Scientist: A tryptophan stands on a strand of our target, a DUF6985 domain-containing protein from Aquimarina, with several acidic residues nearby.

The target sequence is MNSINSRIVGTLEQDEEFDEWWYGGNLKVSVLKNEELPVTFTGFIPEKDLSFIKEADNALENLTKIDDHETITYLVHKSCIDFVNKIEEEYRDEFQEFLDIKSKTDIWNYVSFNEIHVERRIWSDKDIYVSIKCNCEWEEEHGLQIVFRQGKMVTRISGIDGHITEADAYGKDDSEDYLLNQYNKSYC

The starting 64-residue minibinder is MFSKKDASAEFLKYFSRKFKEFYKKFKKKLKEAGGDKEKKKKIRFEFRRLKEKFFQEYQRVLAQ

Backbone model:
Amino acid sequence: MNSINSRIVGTLEQDEEFDEWWYGGNLKVSVLKNEELPVTFTGFIPEKDLSFIKEADNALENLTKIDDHETITYLVHKSCIDFVNKIEEEYRDEFQEFLDIKSKTDIWNYVSFNEIHVERRIWSDKDIYVSIKCNCEWEEEHGLQIVFRQGKMVTRISGIDGHITEADAYGKDDSEDYLLNQYNKSYC
Amino acid sequence: MFSKKDASAEFLKYFSRKFKEFYKKFKKKLKEAGGDKEKKKKIRFEFRRLKEKFFQEYQRVLAQ
């Protein structure tokens, strides 16, 4: 098999057990205070998706150009608060620390970044999505993902549940997905 | 000759059994890590990655 290379993250190495997972190099993400994170292409079958690498490289390049850290901070903080407010009242005391955050930027004290995933959405638009996978202290088991459609803007912030859109996660039409609608107004 | 529908059902049964096996191993590793917060973060990250790998295979079968 010939070498498979990304213009953005270099030579891709296939996972030994899961043949659709391909490990590349690191990417510096300016919108996350220049964090340098390893990049993995997932759900990638080279002989079946001939445009994947080009589209993935474009999406990664777009991600590096996003400069609105303030918007992402707002959305991550809101995601945390929304999560805590859905917890049954009898358990909510354990999460009071997060409700007491006074500066939204302090939310990042509770998040650590792990890696970047790049994958094609297999339903609906079939675009490339870029996800930043994180640990977060308010949901240790499921973690946190910040998902950018085509690397252009945030289109989902959620626990890591195997889905990259709210529409797919809840079996809804894209017209009922708030952030996808915002994306469509901006880029479609 | 078996159908596309039968292959999907068979894969779903296999997926369910393998996931239960991996979940047991995950819980054991977490228990063995005790109070080591950094080790637990790594164990949880590795398990979430594994869950995503299996979920993507499952979705690929459903899309066929």

Colleague: That tryptophan is target W21, and the binder's second helix lies across it. All structures and outcomes here are computed predictions, untested by experiment. Each variant is compared with the template, the best design so far.

Scientist: Take R to Q at position 60, L to A at 62 and A to G at 63. Binder R60 forms a salt bridge with target E20, L62 has no stable contact, and A63 grazes target I122 and W123. Is binding expected to rise or fall?

Colleague: Fall sharply, most likely. The binder shifts, and Q60 only brushes E20. Losing the charge pair may hurt, and glycine may loosen the helix end.

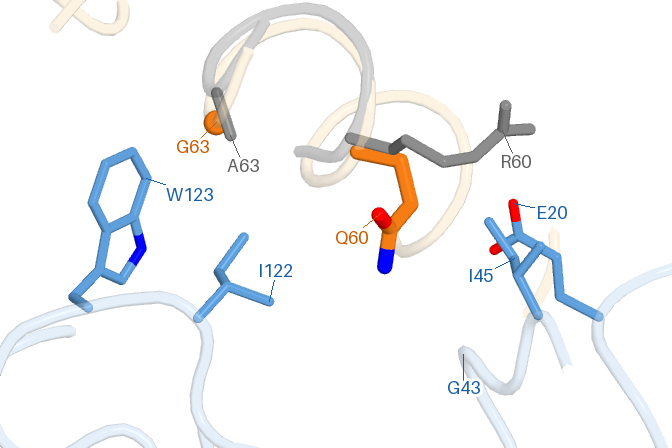
R to Q at 60 and A to G at 63 near target E20, I122 and W123, with old side chains gray, new ones orange and target residues blue. Each close-up shows one of several predicted models, with close polar atoms joined by dashes; some don't hold up in repeat predictions, and the text doesn't count them.

Scientist: Might K to D at position 53, with L to G at 62, be expected to bind more poorly? Binder K53 pairs with target D15, lies against F18 and W21, and hydrogen-bonds to Y23.

Colleague: Yes, far poorer binding is expected, and no reliable placement emerges. Aspartate would face a like charge at D15, though the glycine could contribute.

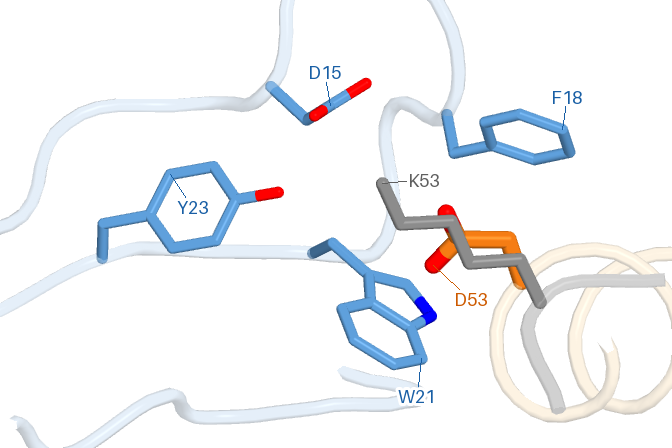
K to D at 53, overlaid on the template's pose, with target D15, F18, W21 and Y23.

Scientist: Now R to E at position 44, R to K at 48 and A to P at 63. Binder R44 pairs with target E140, while R48 hydrogen-bonds to N135 and the E140 and E141 backbone, and touches H142, G143 and I160. True or false: predicted binding weakens.

Colleague: True, it is predicted to become much weaker, with no trustworthy pose. E44 may repel that acidic loop, and proline tends to disrupt helices.

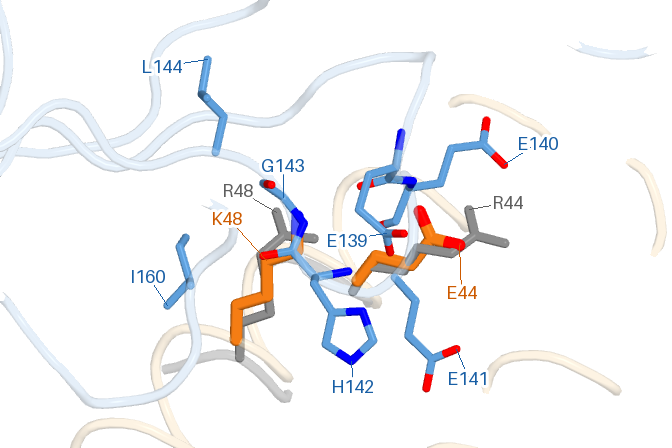
R to K at 48 and R to E at 44, overlaid on the template's pose, near target E140, E141 and H142.

Scientist: Would K to R at position 41, K to H at 53 and R to Y at 60 be predicted to outcompete the template? Binder K41 rests on target N135, while K53 and R60 pair with target D15 and E20.

Colleague: No, plausibly it would lose badly. Its position on the target is uncertain. Removing positive charges opposite D15 and E20 is a likely cause.

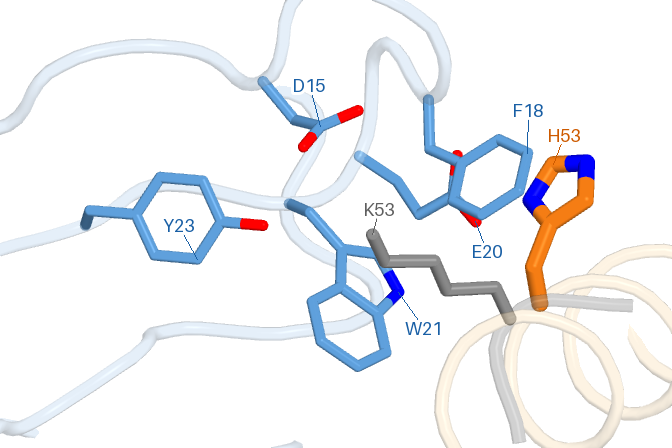
K to H at 53, with target D15, F18, W21 and Y23.

Scientist: Binder F45 lies on target N114 and E115, and binder E52 touches W21 and I160 and pairs with K133. Does F to W at position 45, with E to L at 52, weaken modelled binding?

Colleague: No, predicted binding is about unchanged, so the template stays. W45 adds target H117 and K133 and hydrogen-bonds to E115. L52 keeps W21 and I160 without the salt bridge. Either that bridge is dispensable or the larger ring compensates.

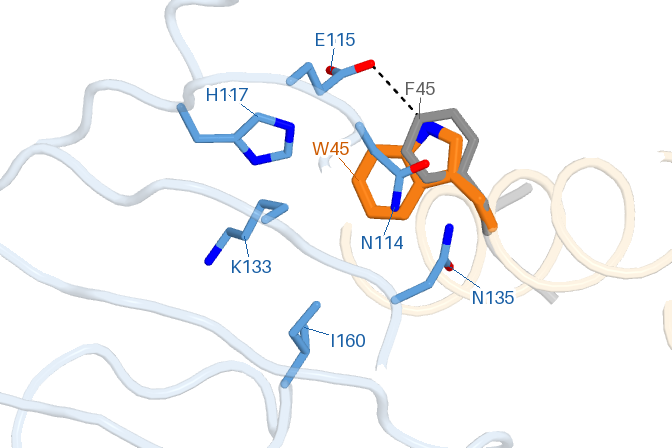
F to W at 45, with target N114, E115, H117 and K133.

Scientist: Binder F55 covers target G162 and H163. Would F to K at position 55, with A to P at 63, be expected to raise or lower binding?

Colleague: Lower it, most likely. K55 hydrogen-bonds to target H163 and the D161 backbone, while P63 makes no lasting contact. A flat ring may cover that glycine better, but the proline could also be responsible.

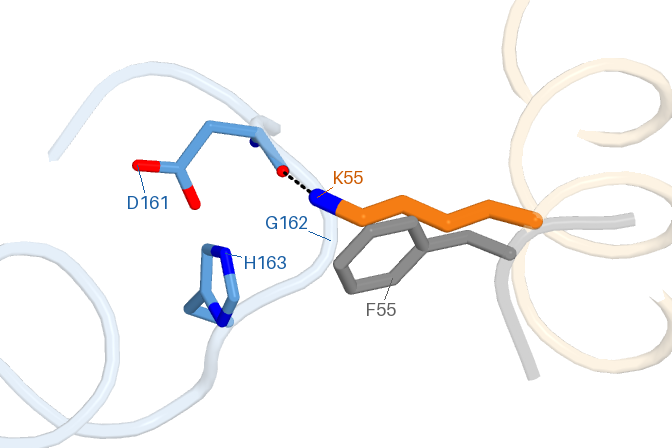
F to K at 55, with target D161, G162 and H163.

Scientist: Might R to M at position 48, with E to A at 57, be predicted to bind more poorly? Binder R48 hydrogen-bonds to the target's E140 loop, and E57 touches target F18.

Colleague: No, it is expected to bind better, and it becomes the template. M48 rests against target H142 and G143 without those hydrogen bonds, and A57 has no consistent contact. Binder K41 gains hydrogen bonds to target S112 and N135, and F45 reaches K133. Methionine may be cheaper to bury than arginine, or removing E57 may ease repulsion from an acidic surface.

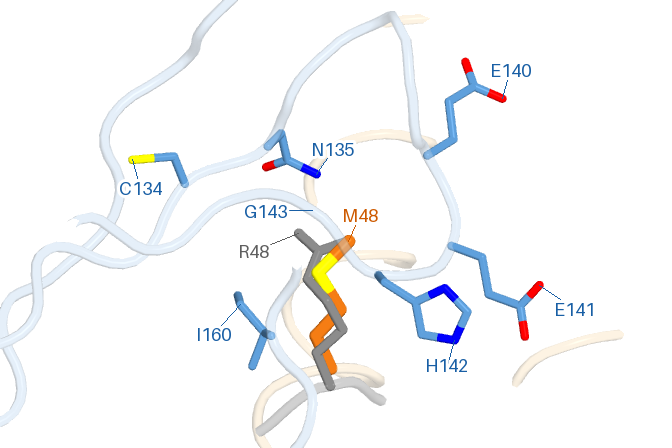
R to M at 48, with target N135, E140, H142 and G143.

Scientist: Next, K to Y at position 41 and Q to N at 56. Binder K41 bonds to target S112 and N135, and Q56 to W21, T42 and the G43 backbone. True or false: this is predicted to bind more weakly.

Colleague: True, it is modelled as weaker. Y41 keeps N135 but loses S112, and N56 only skims its partners, probably because it is too short. New salt bridges elsewhere do not appear to compensate.

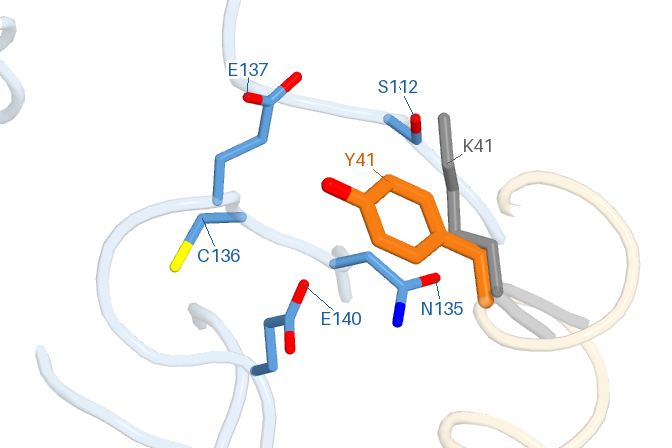
K to Y at 41, with target S112 and N135.

Scientist: Would E to G at position 52, with F to D at 55, be expected to outcompete the template? The old residues span target W21, K133, I160, G162 and H163.

Colleague: No, it is expected to lose by a wide margin. G52 hardly reaches W21, and D55 hardly reaches G162. Stripping away both side chains probably leaves the middle of the interface underfilled.

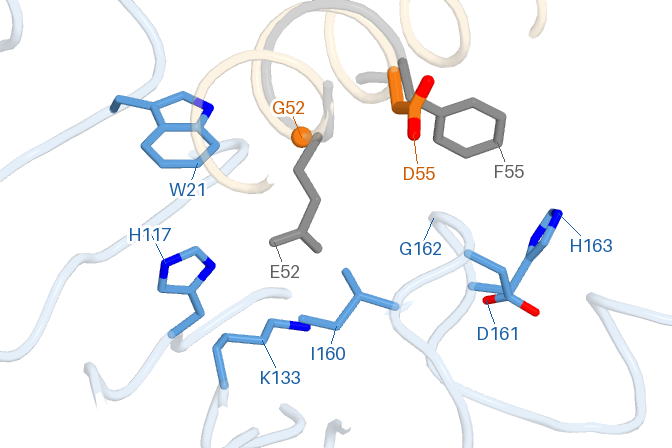
E to G at 52 and F to D at 55, with target W21, K133, I160 and G162.

Scientist: Consider F to L at position 15, K to R at 18 and A to L at 63. None of the old residues holds a stable target contact in this template. Is that predicted to make a weaker binder?

Colleague: No, a stronger one by prediction, and all three mutations carry forward. From the first helix, binder R18 forms a salt bridge with target E17, while L15 makes no regular contact. Binder L63 settles against target W123, and Q59 meets I122. The added charge pair and nonpolar contact could both help.

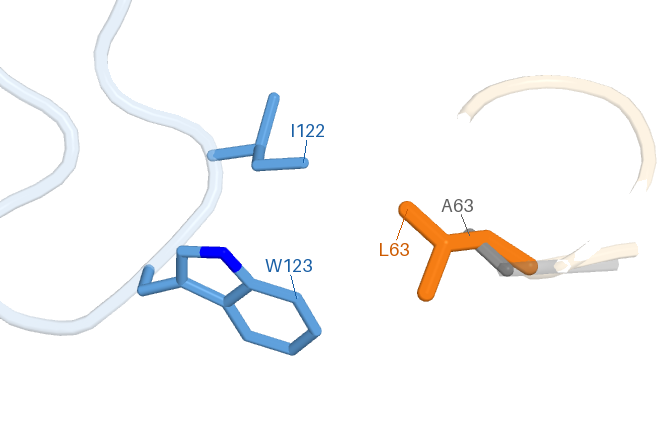
A to L at 63, with target I122 and W123.

Scientist: Binder K41 bonds to target S112 and N135, and F45 now spreads over N114, E115, K133, C134 and N135. Would K to R at position 41, with F to T at 45, be predicted to raise or lower binding?

Colleague: Lower it, most likely. Both new residues hydrogen-bond to N135, but R41 loses S112 and T45 covers much less of the strands. Polar bonds may be a poor exchange for a broad ring.

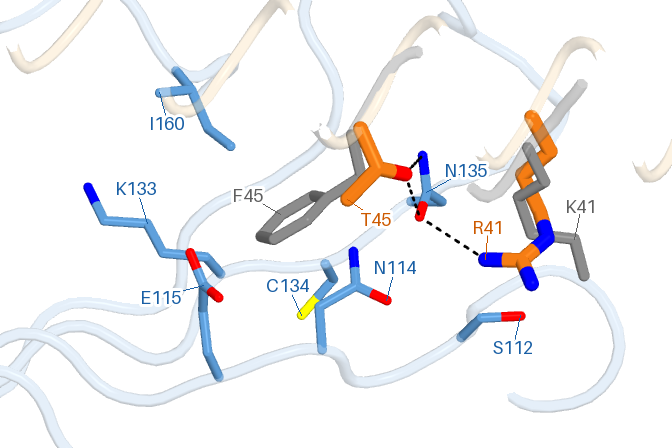
F to T at 45 and K to R at 41, with target S112, N114, K133 and N135.

Scientist: Might E to F at position 52, with K to M at 53, be expected to bind more poorly? Both touch target W21, and they pair with target K133 and D15 respectively, though E52 also lies near the like-charged E119.

Colleague: Yes, much poorer binding is expected. F52 meets W21, H117 and G162. M53 keeps F18 and W21 but loses D15 and Y23. Lysine's charged tip may be essential, or the ring may fit badly at 52.

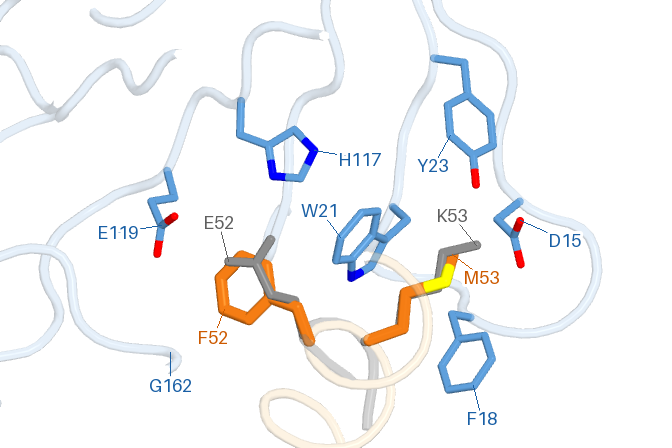
E to F at 52 and K to M at 53, with target D15, W21, Y23 and H117.

Scientist: Then F to N at position 45 and E to Y at 52, replacing the ring on the target's strands and the partner of target K133. True or false: computed binding weakens.

Colleague: True, and the predicted loss is large. N45 hydrogen-bonds to target N114 and N135 but gives up the ring's packing. Y52 touches W21, I160 and G162 and bonds to E119. Again, new hydrogen bonds seem unable to replace lost coverage, though tyrosine's bulk may also cost something.

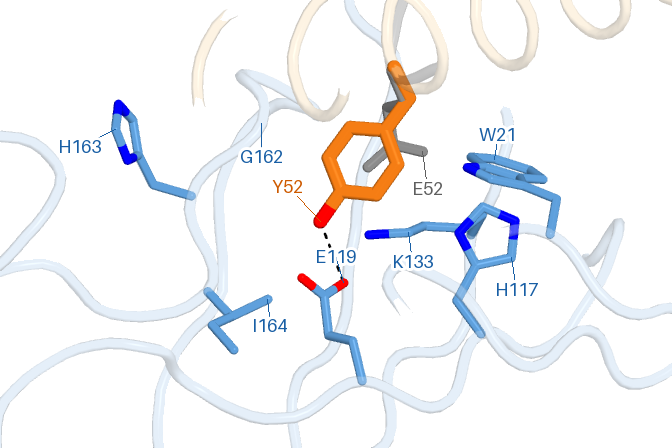
E to Y at 52, with target W21, E119, K133 and G162.

Scientist: Would F to H at position 22, with Q to M at 56, be predicted to outcompete the template? Binder F22 grazes target E17, and Q56 hydrogen-bonds to W21, T42 and G43.

Colleague: Plausibly not; they look evenly matched, so the template stays. H22 still grazes E17, and M56 fits against glutamine's partners without hydrogen bonding. Given the shorter asparagine earlier, reach may matter more than polarity here.

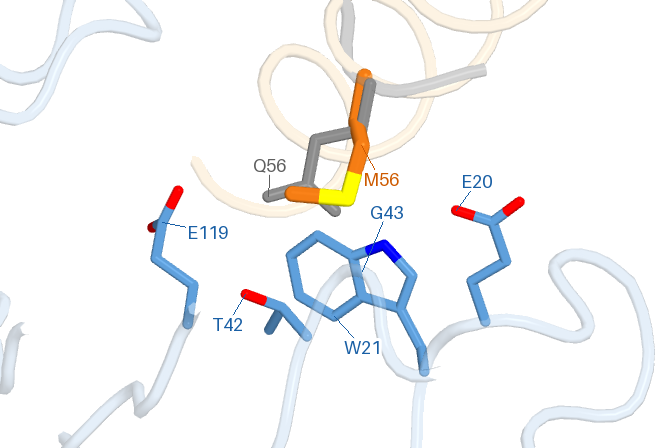
Q to M at 56, with target W21, T42 and G43.

Scientist: Does F to Y at position 45, with K to E at 51 and Q to M at 59, weaken predicted binding? Binder F45 covers the strands, K51 brushes target E141 and H142, and Q59 touches I122.

Colleague: No, computed binding is essentially unchanged, and the template is kept. Y45 lies on target N114, E115 and K133 and hydrogen-bonds to E115, while E51 and M59 make no lasting contact. Like tryptophan, tyrosine appears to preserve the useful aromatic surface.

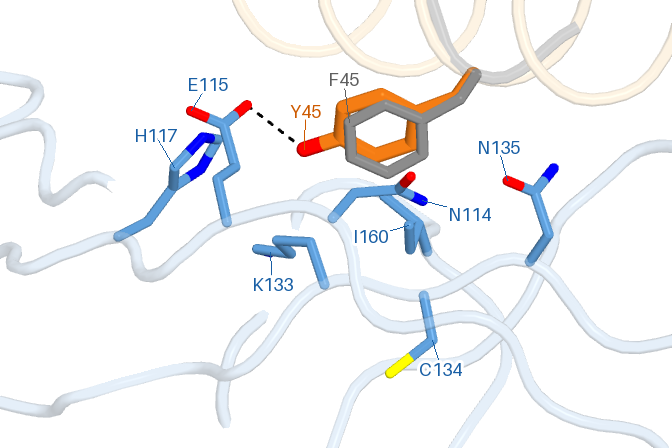
F to Y at 45, with target N114, E115 and K133.

Scientist: Would K to A at position 41, K to L at 51 and Q to E at 59 be expected to raise or lower binding? The old residues meet target S112 and N135, the E141 loop, and I122, respectively.

Colleague: Lower it, most likely. A41 retains only its backbone bond to N135, L51 has no stable contact, and E59 still touches I122. Losing the S112 bond may matter, as may making the binder more negative against an acidic target.

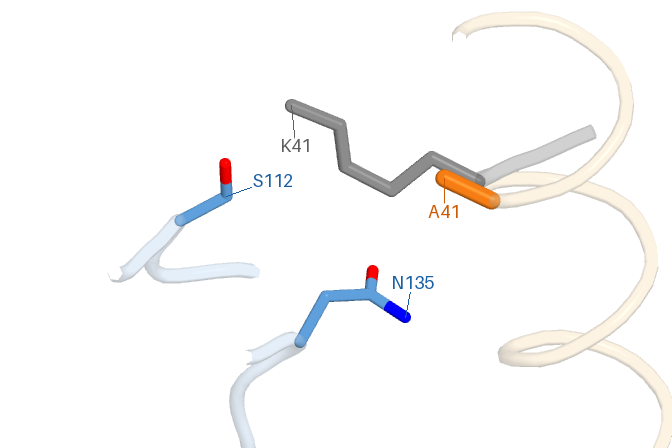
K to A at 41, with target S112 and N135.

Scientist: Might F to H at position 45, R to H at 49 and A to D at 57 be predicted to bind more poorly? Binder F45 covers the strands, R49 lies on target W21 and pairs with E115, and A57 touches F18 in this template.

Colleague: Yes, far poorer binding is expected, with no dependable pose. Histidine is smaller and more polar than phenylalanine and lacks arginine's reach and steady charge, while D57 adds an acid. Any of these could contribute.

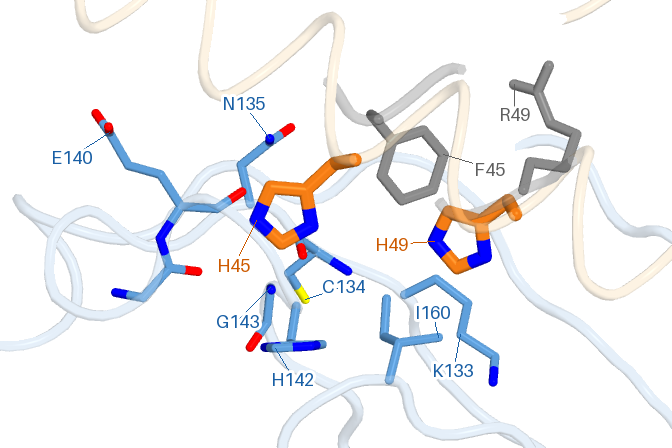
F to H at 45 and R to H at 49, overlaid on the template's pose, with target K133, N135 and I160.

Scientist: Take Q to M at position 59 and L to F at 63, where the old residues touch target I122 and W123 respectively. True or false: modelled binding weakens.

Colleague: False; predicted binding barely shifts, and the template stays. F63 also rests on W123, while M59 only skims it. That spot seems to accept either large nonpolar side chain.

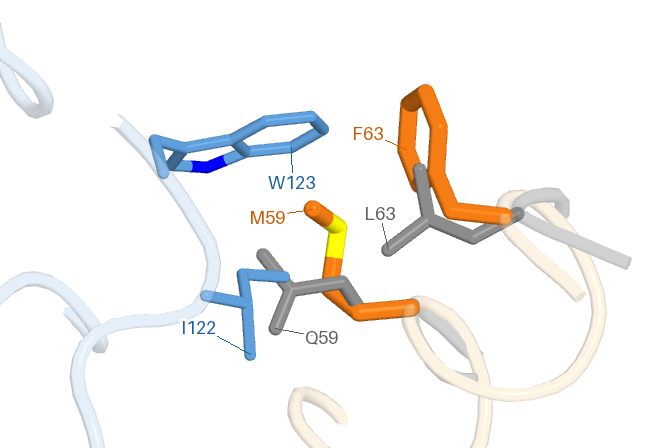
L to F at 63 and Q to M at 59, with target I122 and W123.

Scientist: Which design comes out best?

Colleague: The one carrying F to L at position 15, K to R at 18, R to M at 48, E to A at 57 and A to L at 63. It is predicted to bind better than the start, with a confidently modelled interface.

Its sequence is MFSKKDASAEFLKYLSRRFKEFYKKFKKKLKEAGGDKEKKKKIRFEFMRLKEKFFQAYQRVLLQ

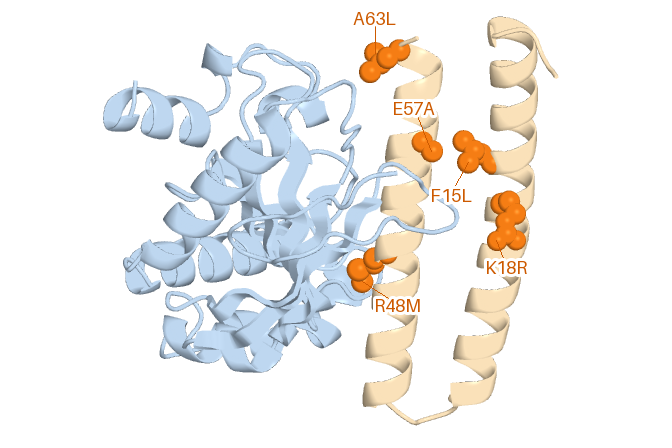
The final complex, with the target pale blue, the binder pale orange and side chains that differ from the start as orange spheres.

Scientist: What does this target want from a binder?

Colleague: The predictions favor a helix across target W21, with positive residues facing the surrounding acids: binder K53 at D15, R49 at E115, R60 at E20, R44 near E140, and R18 from the other helix at E17. They also favor K41 reaching target S112, a large aromatic at 45, methionine at 48, phenylalanine at 55, alanine at 57 and a large nonpolar residue at 63. Position 52 appears to suit glutamate or leucine, and 56 glutamine or methionine.

They disfavor replacing K53, small polar residues at 45, glycine or aromatics at 52, shortening 56, and proline or glycine near the helix end. Because the mutations came in groups, each single-position preference remains an inference.